Researcher: The target is an auto-transporter adhesin head GIN domain-containing protein from unclassified Flavobacteriales.

Target sequence: MKKIGIIFIGLLMASPLFSQSDVRLSVCGKTTVEISSLDKCRSVEADQDGFKVYGFTVSFETADKKVIKFSLENNEILGDALEAIKKHQPTSIKLSNINLINAGGESVETSDVTIGLK

Starting nanobody, numbered sequentially: QVQLVESGGGLVQAGASLRLSCAASGSLDVYRILLVGWYRQAPGKQRELVAAIWDIDGDTNYADSVKGRFTISRDRAKNMVYLQMNSLKPEDTAVYYCNFVLSRRGLYTPSWGQGTQVTVSS

Predicted structure:
Amino acid sequence: MKKIGIIFIGLLMASPLFSQSDVRLSVCGKTTVEISSLDKCRSVEADQDGFKVYGFTVSFETADKKVIKFSLENNEILGDALEAIKKHQPTSIKLSNINLINAGGESVETSDVTIGLK
Amino acid sequence: QVQLVESGGGLVQAGASLRLSCAASGSLDVYRILLVGWYRQAPGKQRELVAAIWDIDGDTNYADSVKGRFTISRDRAKNMVYLQMNSLKPEDTAVYYCNFVLSRRGLYTPSWGQGTQVTVSS
Repeated sequence: MKKIGIIFIGLLMASPLFSQSDVRLSVCGKTTVEISSLDKCRSVEADQDGFKVYGFTVSFETADKKVIKFSLENNEILGDALEAIKKHQPTSIKLSNINLINAGGESVETSDVTIGLK
Repeated sequence: QVQLVESGGGLVQAGASLRLSCAASGSLDVYRILLVGWYRQAPGKQRELVAAIWDIDGDTNYADSVKGRFTISRDRAKNMVYLQMNSLKPEDTAVYYCNFVLSRRGLYTPSWGQGTQVTVSS
């Protein structure tokens, strides 16, 4: 694991080597999950040590092409979001507006992530 | 506002142990605590992470140079954070700062104490 810079705090100079594009997000370590497995594990996780998710928007399209969105201040797909996914059985979900924090306490920009559902 | 006070520093010989404490007080209830940690700064050097605890899951991160020797811990009820430092080396000489990373309305506000000096003689 690469140290979070020489100065973890705000990395101060924010080296290009800590580009947010290098951190990948998953649900329980996977980019495709079974909907039934979400009862056991529903965590939105970074693939690198020293990063944690504190919030995100989860969204999906229903069979009649409506978009359903939930904004969560947690690292798990919980509550009404989980219930809606089970009800509508979408083939994918999108994670966006991700609040990713590094060990220096800084917010890290991330790209939207699509998680396949089966 | 949040106030942080570090204590427990001192002058010790190499191989000794010290325990640092950080007491947090003030208007903590209006903030979400994301991460709490210890940082250090030696003369002429930049401040660096020593150890941190994530509030969301209790996971920890340590600088490679202190793994196995230092242990961070937290008493959430008392708003205390501790750093147990064993097998101290002259290279550990620095001012040690505790830090609470606080969030309110989506803004992140690190809160720092004044620091406590740790000096390790050979």

Modeller: All structures and effects on binding here are computed, not measured.

Researcher: The first trial makes binder replacements D59->P, N61->S and Y108->P. D59 salt-bridges target K52, N61 hydrogen-bonds target D49, and Y108 grazes target G105. Would that be an upgrade?

Modeller: No, a large predicted downgrade, with no reliable pose. Losing CDR2's polar contacts or adding two rigid prolines could be responsible.

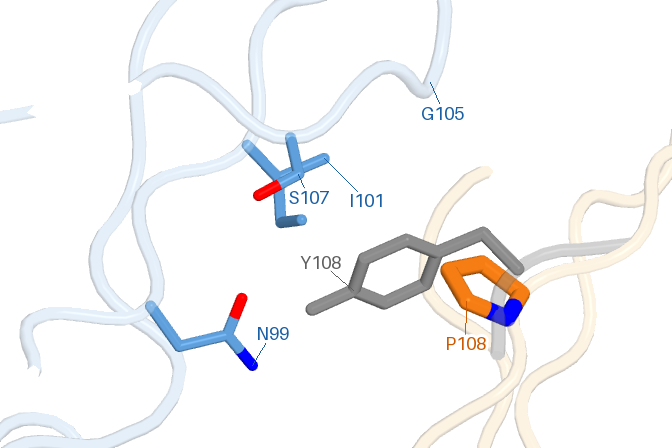
Y108->P overlaid on the earlier pose, old side chain gray and new orange, with target N99, I101, G105 and S107 blue. The close-ups each come from a single predicted structure, whose polar contacts are dashed; the discussion ignores those that don't recur across predictions.

Researcher: Could L34->N with Y108->F boost binding? In CDR1, L34 packs against target Y54 and I101 and bonds to Y54 through its backbone; Y108 skims target G105.

Modeller: No, it likely reduces binding sharply. The pose shifts, and although F108 reaches target Y54, N99 and I101, N34 loses I101. Polar asparagine may suit that greasy patch poorly.

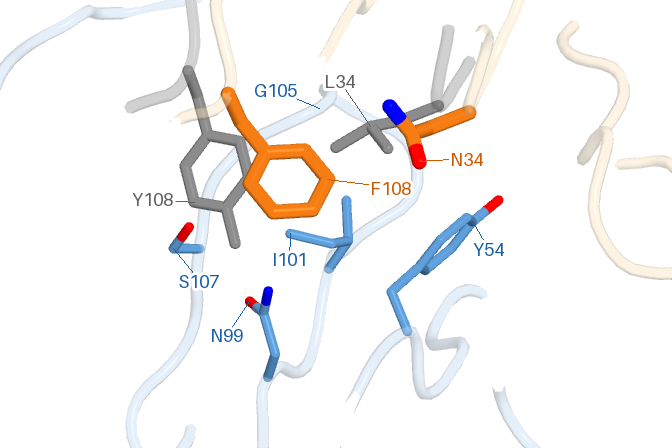
Y108->F and L34->N near target Y54, N99 and I101.

Researcher: Would ordering G106->F with Y108->L give me a better binder? Both lie in CDR3, with little or no target contact.

Modeller: Yes, a better predicted binder, and it becomes the current lead. In a shifted pose, F106 meets target G55, L72, E73 and N99, while L108 meets target Y54, I101 and S107. This added packing seems to outweigh several contacts lost at target Y54.

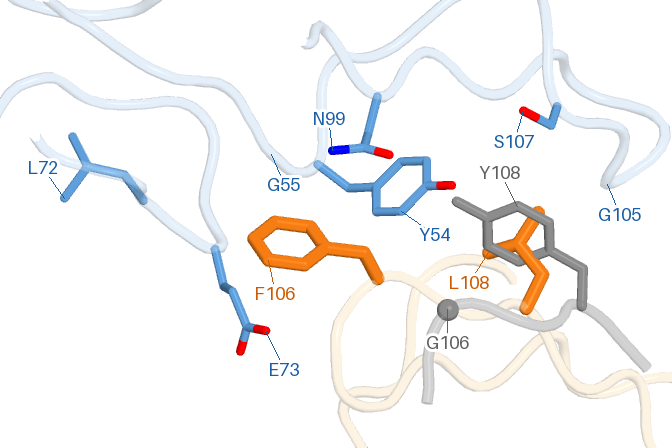
Y108->L and G106->F near target Y54, L72, E73 and S107.

Researcher: Does L34->F alone gain or lose affinity? The leucine rests on target Y54 and I101.

Modeller: It loses much predicted affinity. F34 keeps only Y54, and binder F106 leaves target N99. Being hydrophobic is apparently insufficient; the ring may be the wrong shape.

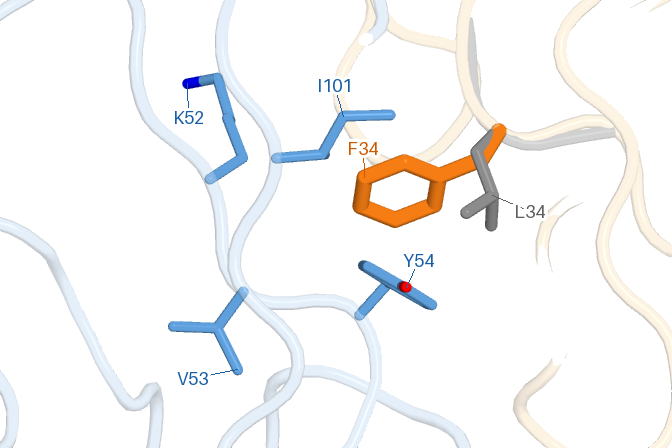
L34->F near target Y54 and I101, with the old binder overlaid on the new pose.

Researcher: What do R32->H, W54->N and R105->H do to binding? R32 bonds to target E73's backbone, which R105 only brushes. Binder W54 covers target G50, K52 and I101 through A103.

Modeller: They greatly weaken predicted binding, leaving no dependable pose. Removing the broad aromatic surface is a plausible cause, though the replacements are not separated.

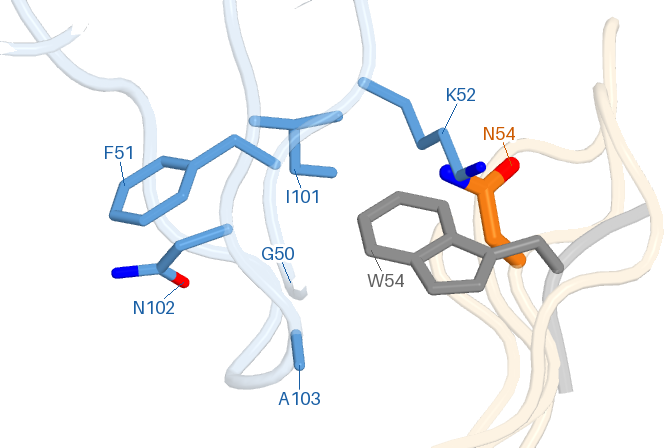
W54->N overlaid on the earlier pose, near target G50, K52 and A103.

Researcher: Suppose someone swaps in L35->I, where leucine touches target A103. Is that an upgrade?

Modeller: No, more of a wash in the prediction, so L35 stays. Isoleucine keeps A103 and adds target I101, suggesting that a similarly sized hydrocarbon does the same job.

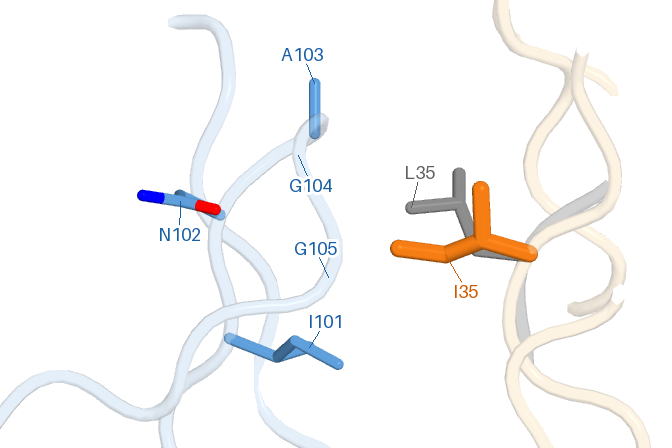
L35->I near target I101 and A103.

Researcher: Could A52->L, D57->E and R105->K boost binding? Binder A52 grazes target A103, D57 salt-bridges target K52, and R105 grazes target E73.

Modeller: No, they likely reduce it. L52 packs on A103, E57 keeps the bridge, and K105's backbone bonds to E73. However, framework Y39 and L49 lose their holds on target G104 and A103, perhaps crowded by the new leucine.

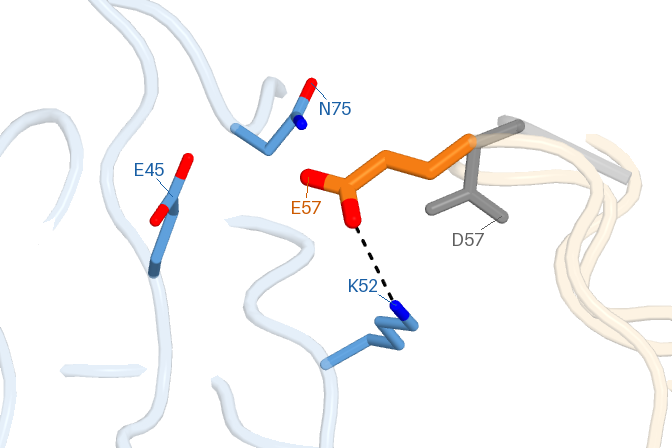
D57->E near target E45, K52 and N75.

Researcher: Would L34->Y with L35->F give me a better binder? L34 contacts target Y54 and I101, and L35 contacts target A103.

Modeller: No, a worse one by prediction. Y34 adds hydrogen bonds to target Y54 and E73, and F35 spreads across target A103 through G105. Yet binder L49 and N61 lose A103, so the rings may displace useful neighbours.

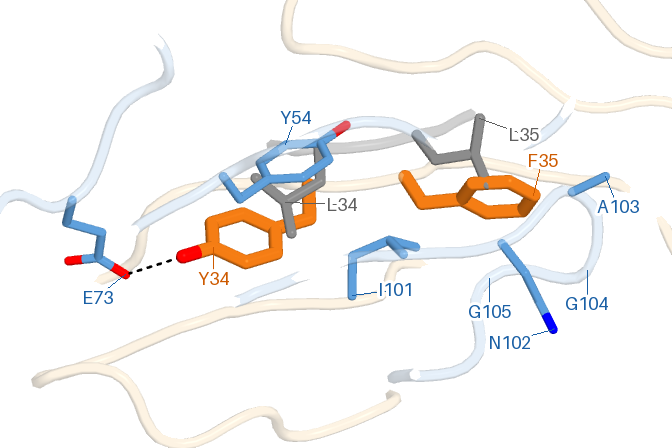
L34->Y and L35->F near target Y54, E73 and A103.

Researcher: Does L35->M with D59->E gain or lose affinity? L35 sits on target A103; D59 packs and pairs with target K52.

Modeller: It loses predicted affinity. M35 keeps its contact. E59 retains the salt bridge but loses the packing and approaches target D49, where like charges may repel.

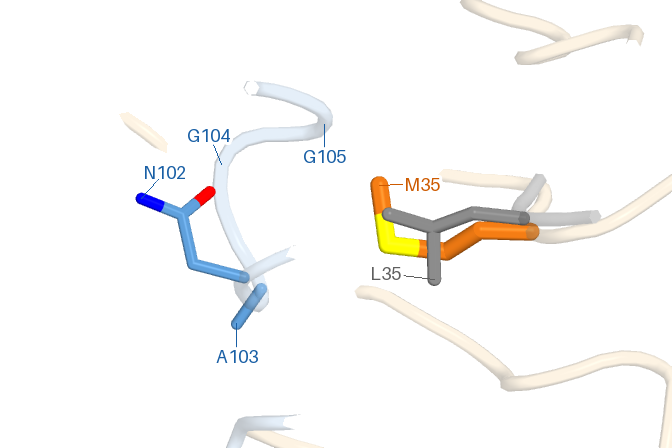
L35->M near target N102, A103 and G104.

Researcher: What does W54->F do? This CDR2 tryptophan lies over target G50, K52, I101, N102 and A103.

Modeller: It strengthens predicted binding and joins the current lead. Phenylalanine keeps all but I101, which binder L35 picks up, while binder I56 and D57 now pack on K52. The smaller ring probably lets its neighbours settle closer.

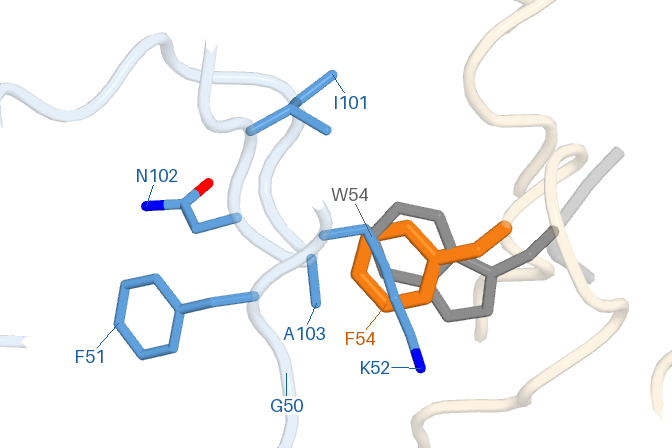
W54->F near target G50, K52, N102 and A103.

Researcher: Is V30->K an upgrade? This CDR1 valine has no lasting target contact.

Modeller: No, predicted binding is about level, and V30 stays. Lysine also fails to engage the target, presumably explaining the indifference.

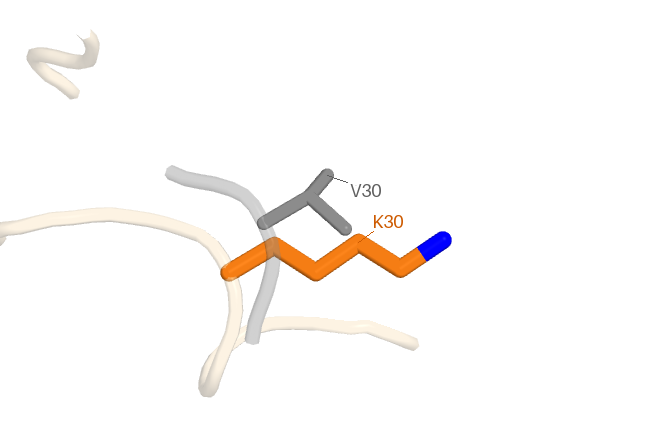
V30->K, with no target residue near enough to draw.

Researcher: Could L35->P with F54->M boost binding? L35 touches target I101 and A103; F54 covers target G50, K52, N102 and A103.

Modeller: No, it likely cuts binding severely, and no trustworthy pose emerges. Proline may distort the backbone, and methionine lacks the ring's flat face.

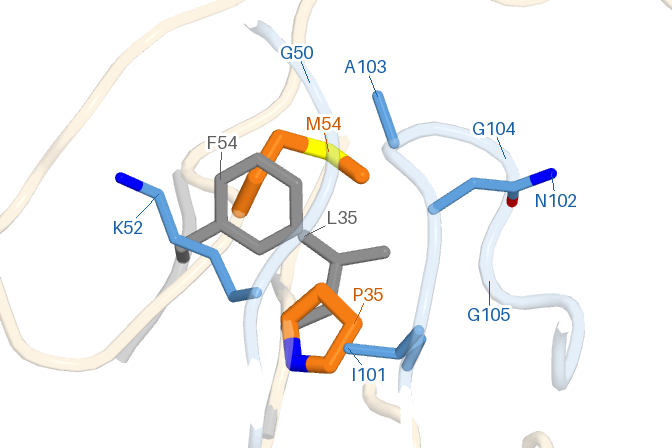
F54->M and L35->P overlaid on the earlier pose, near target K52, I101 and A103.

Researcher: Would R32->L, V101->L and F106->Y make a better binder? R32 bonds to the backbone of target Y54 and E73, V101 touches target I101, and F106 touches target G55, E73 and N99.

Modeller: No, a worse predicted binder. Y106 adds a bond to target L72's backbone and L101 moves to target G105. But leucine cannot supply arginine's side-chain hydrogen bonds, which may be the larger cost.

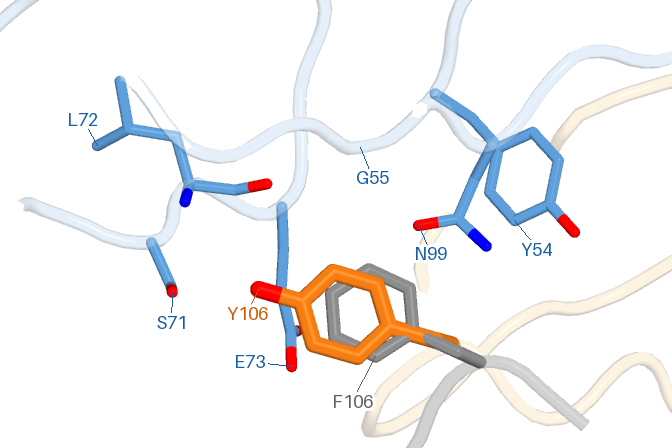
F106->Y near target G55, L72, E73 and N99.

Researcher: Do G58->D, F106->G and L108->R gain or lose affinity? G58 has no steady contact, F106 meets target G55, E73 and N99, and L108 meets target Y54 and S107.

Modeller: They gain predicted affinity, and all enter the current lead. D58 and G106 make no steady contact, while R108 bonds to target G105's backbone and packs on S107. Binder R32, L34 and F54 regain contacts with target Y54, possibly because CDR3 makes room. No single replacement can take the credit.

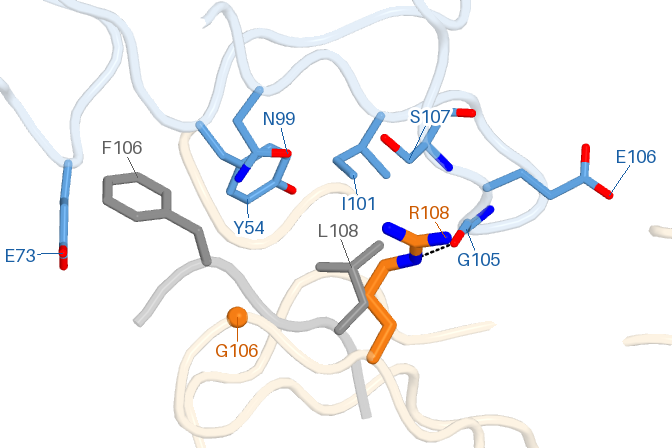
L108->R and F106->G near target Y54, G105 and S107.

Researcher: What do L34->Y, L35->V and I56->G do? L34 holds target Y54, L35 touches target A103, and I56 packs on target K52, Y54 and N75.

Modeller: Modelled binding weakens drastically, without a credible pose. Glycine removes I56's packing side chain, and a ring at 34 may again fit badly.

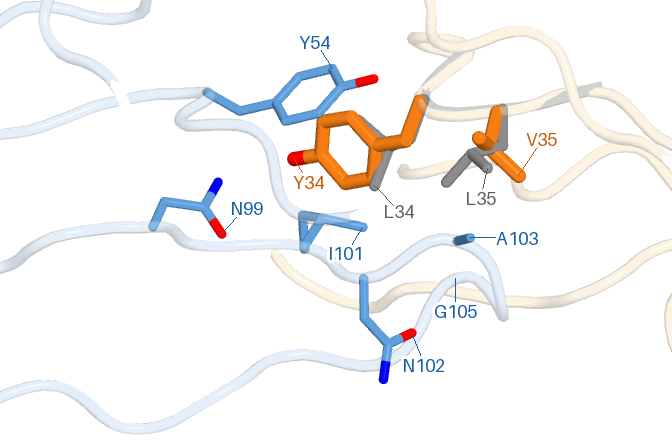
L34->Y and L35->V overlaid on the earlier pose, near target Y54, I101 and A103.

Researcher: Would L35->I, I56->L and D57->E be an upgrade? L35 contacts target A103, I56 contacts target K52, Y54 and N75, and D57 pairs with K52.

Modeller: No, a predicted downgrade. I35 keeps A103, L56 adds target N74, and E57 keeps its bridge and bonds to N75. But E57 nears acidic target E76, and binder R32 releases Y54. Since L35->I was neutral earlier, the CDR2 replacements are likelier causes.

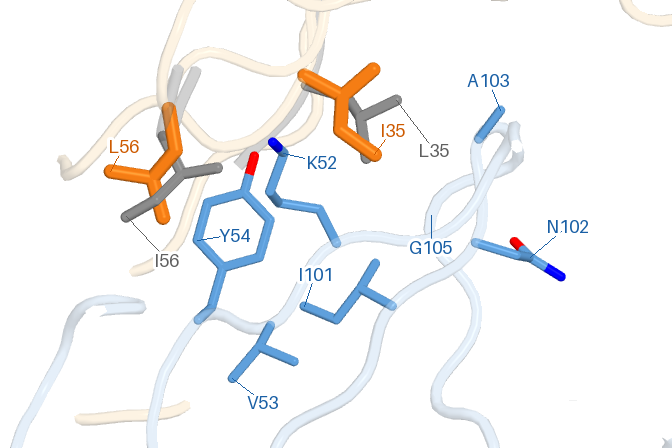
I56->L and L35->I near target K52, Y54 and A103.

Researcher: Could R32->K, L34->I and D59->R boost binding? R32 bonds to target Y54 and E73, L34 holds Y54, and D59 pairs with target K52.

Modeller: No, they likely reduce it greatly, and the pose is uncertain. Arginine at 59 would face a positive lysine, while lysine at 32 offers fewer hydrogen bonds.

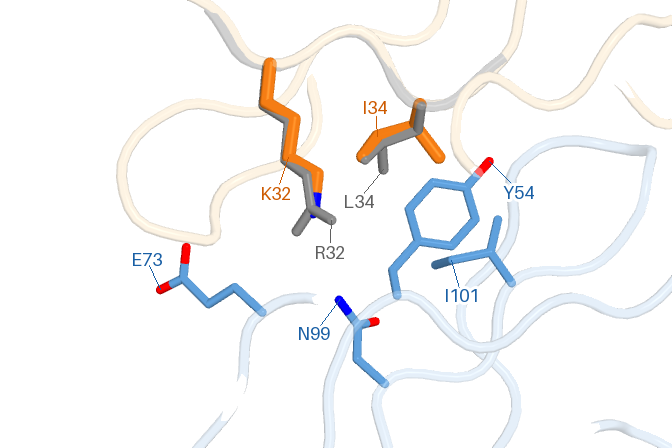
R32->K and L34->I overlaid on the earlier pose, near target Y54 and E73.

Researcher: Which design comes out best, and what does this target want?

Modeller: The best carries W54->F, G58->D and Y108->R. It has a confident modelled interface and is predicted to bind far better than the start.

Final sequence: QVQLVESGGGLVQAGASLRLSCAASGSLDVYRILLVGWYRQAPGKQRELVAAIFDIDDDTNYADSVKGRFTISRDRAKNMVYLQMNSLKPEDTAVYYCNFVLSRRGLRTPSWGQGTQVTVSS

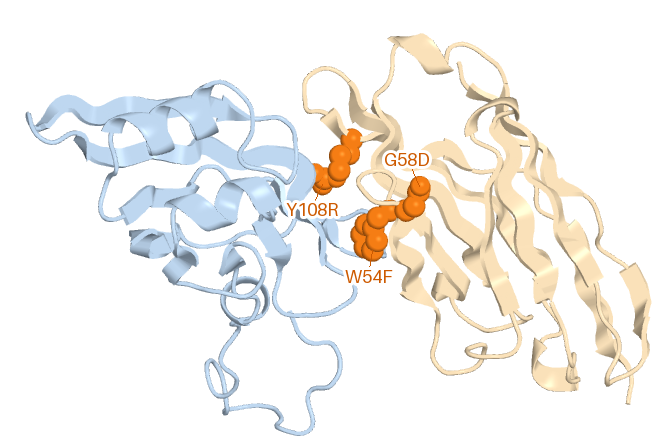
The final complex, target pale blue and binder pale orange, with changed side chains as orange spheres.

Modeller: The predictions favor an aromatic at binder 54, phenylalanine over tryptophan, spanning target G50, K52, Y54, N102 and A103. Target K52 suits the short acids D57 and D59, with binder I56 packing alongside. Around target Y54, they favor binder L34 and R32, the arginine bonding to the backbone there and at E73.

Target A103 suits leucine or isoleucine at binder 35, while binder Y39 and R108 hydrogen-bond to the backbone of target G104 and G105.

They disfavor a ring at binder 34. On evidence from combined replacements, they also discourage interface prolines, losing the ring at 54 or the arginine at 32, and lengthening the acids or reversing D59's charge. Extra contacts often fail to improve predicted binding when existing ones are displaced.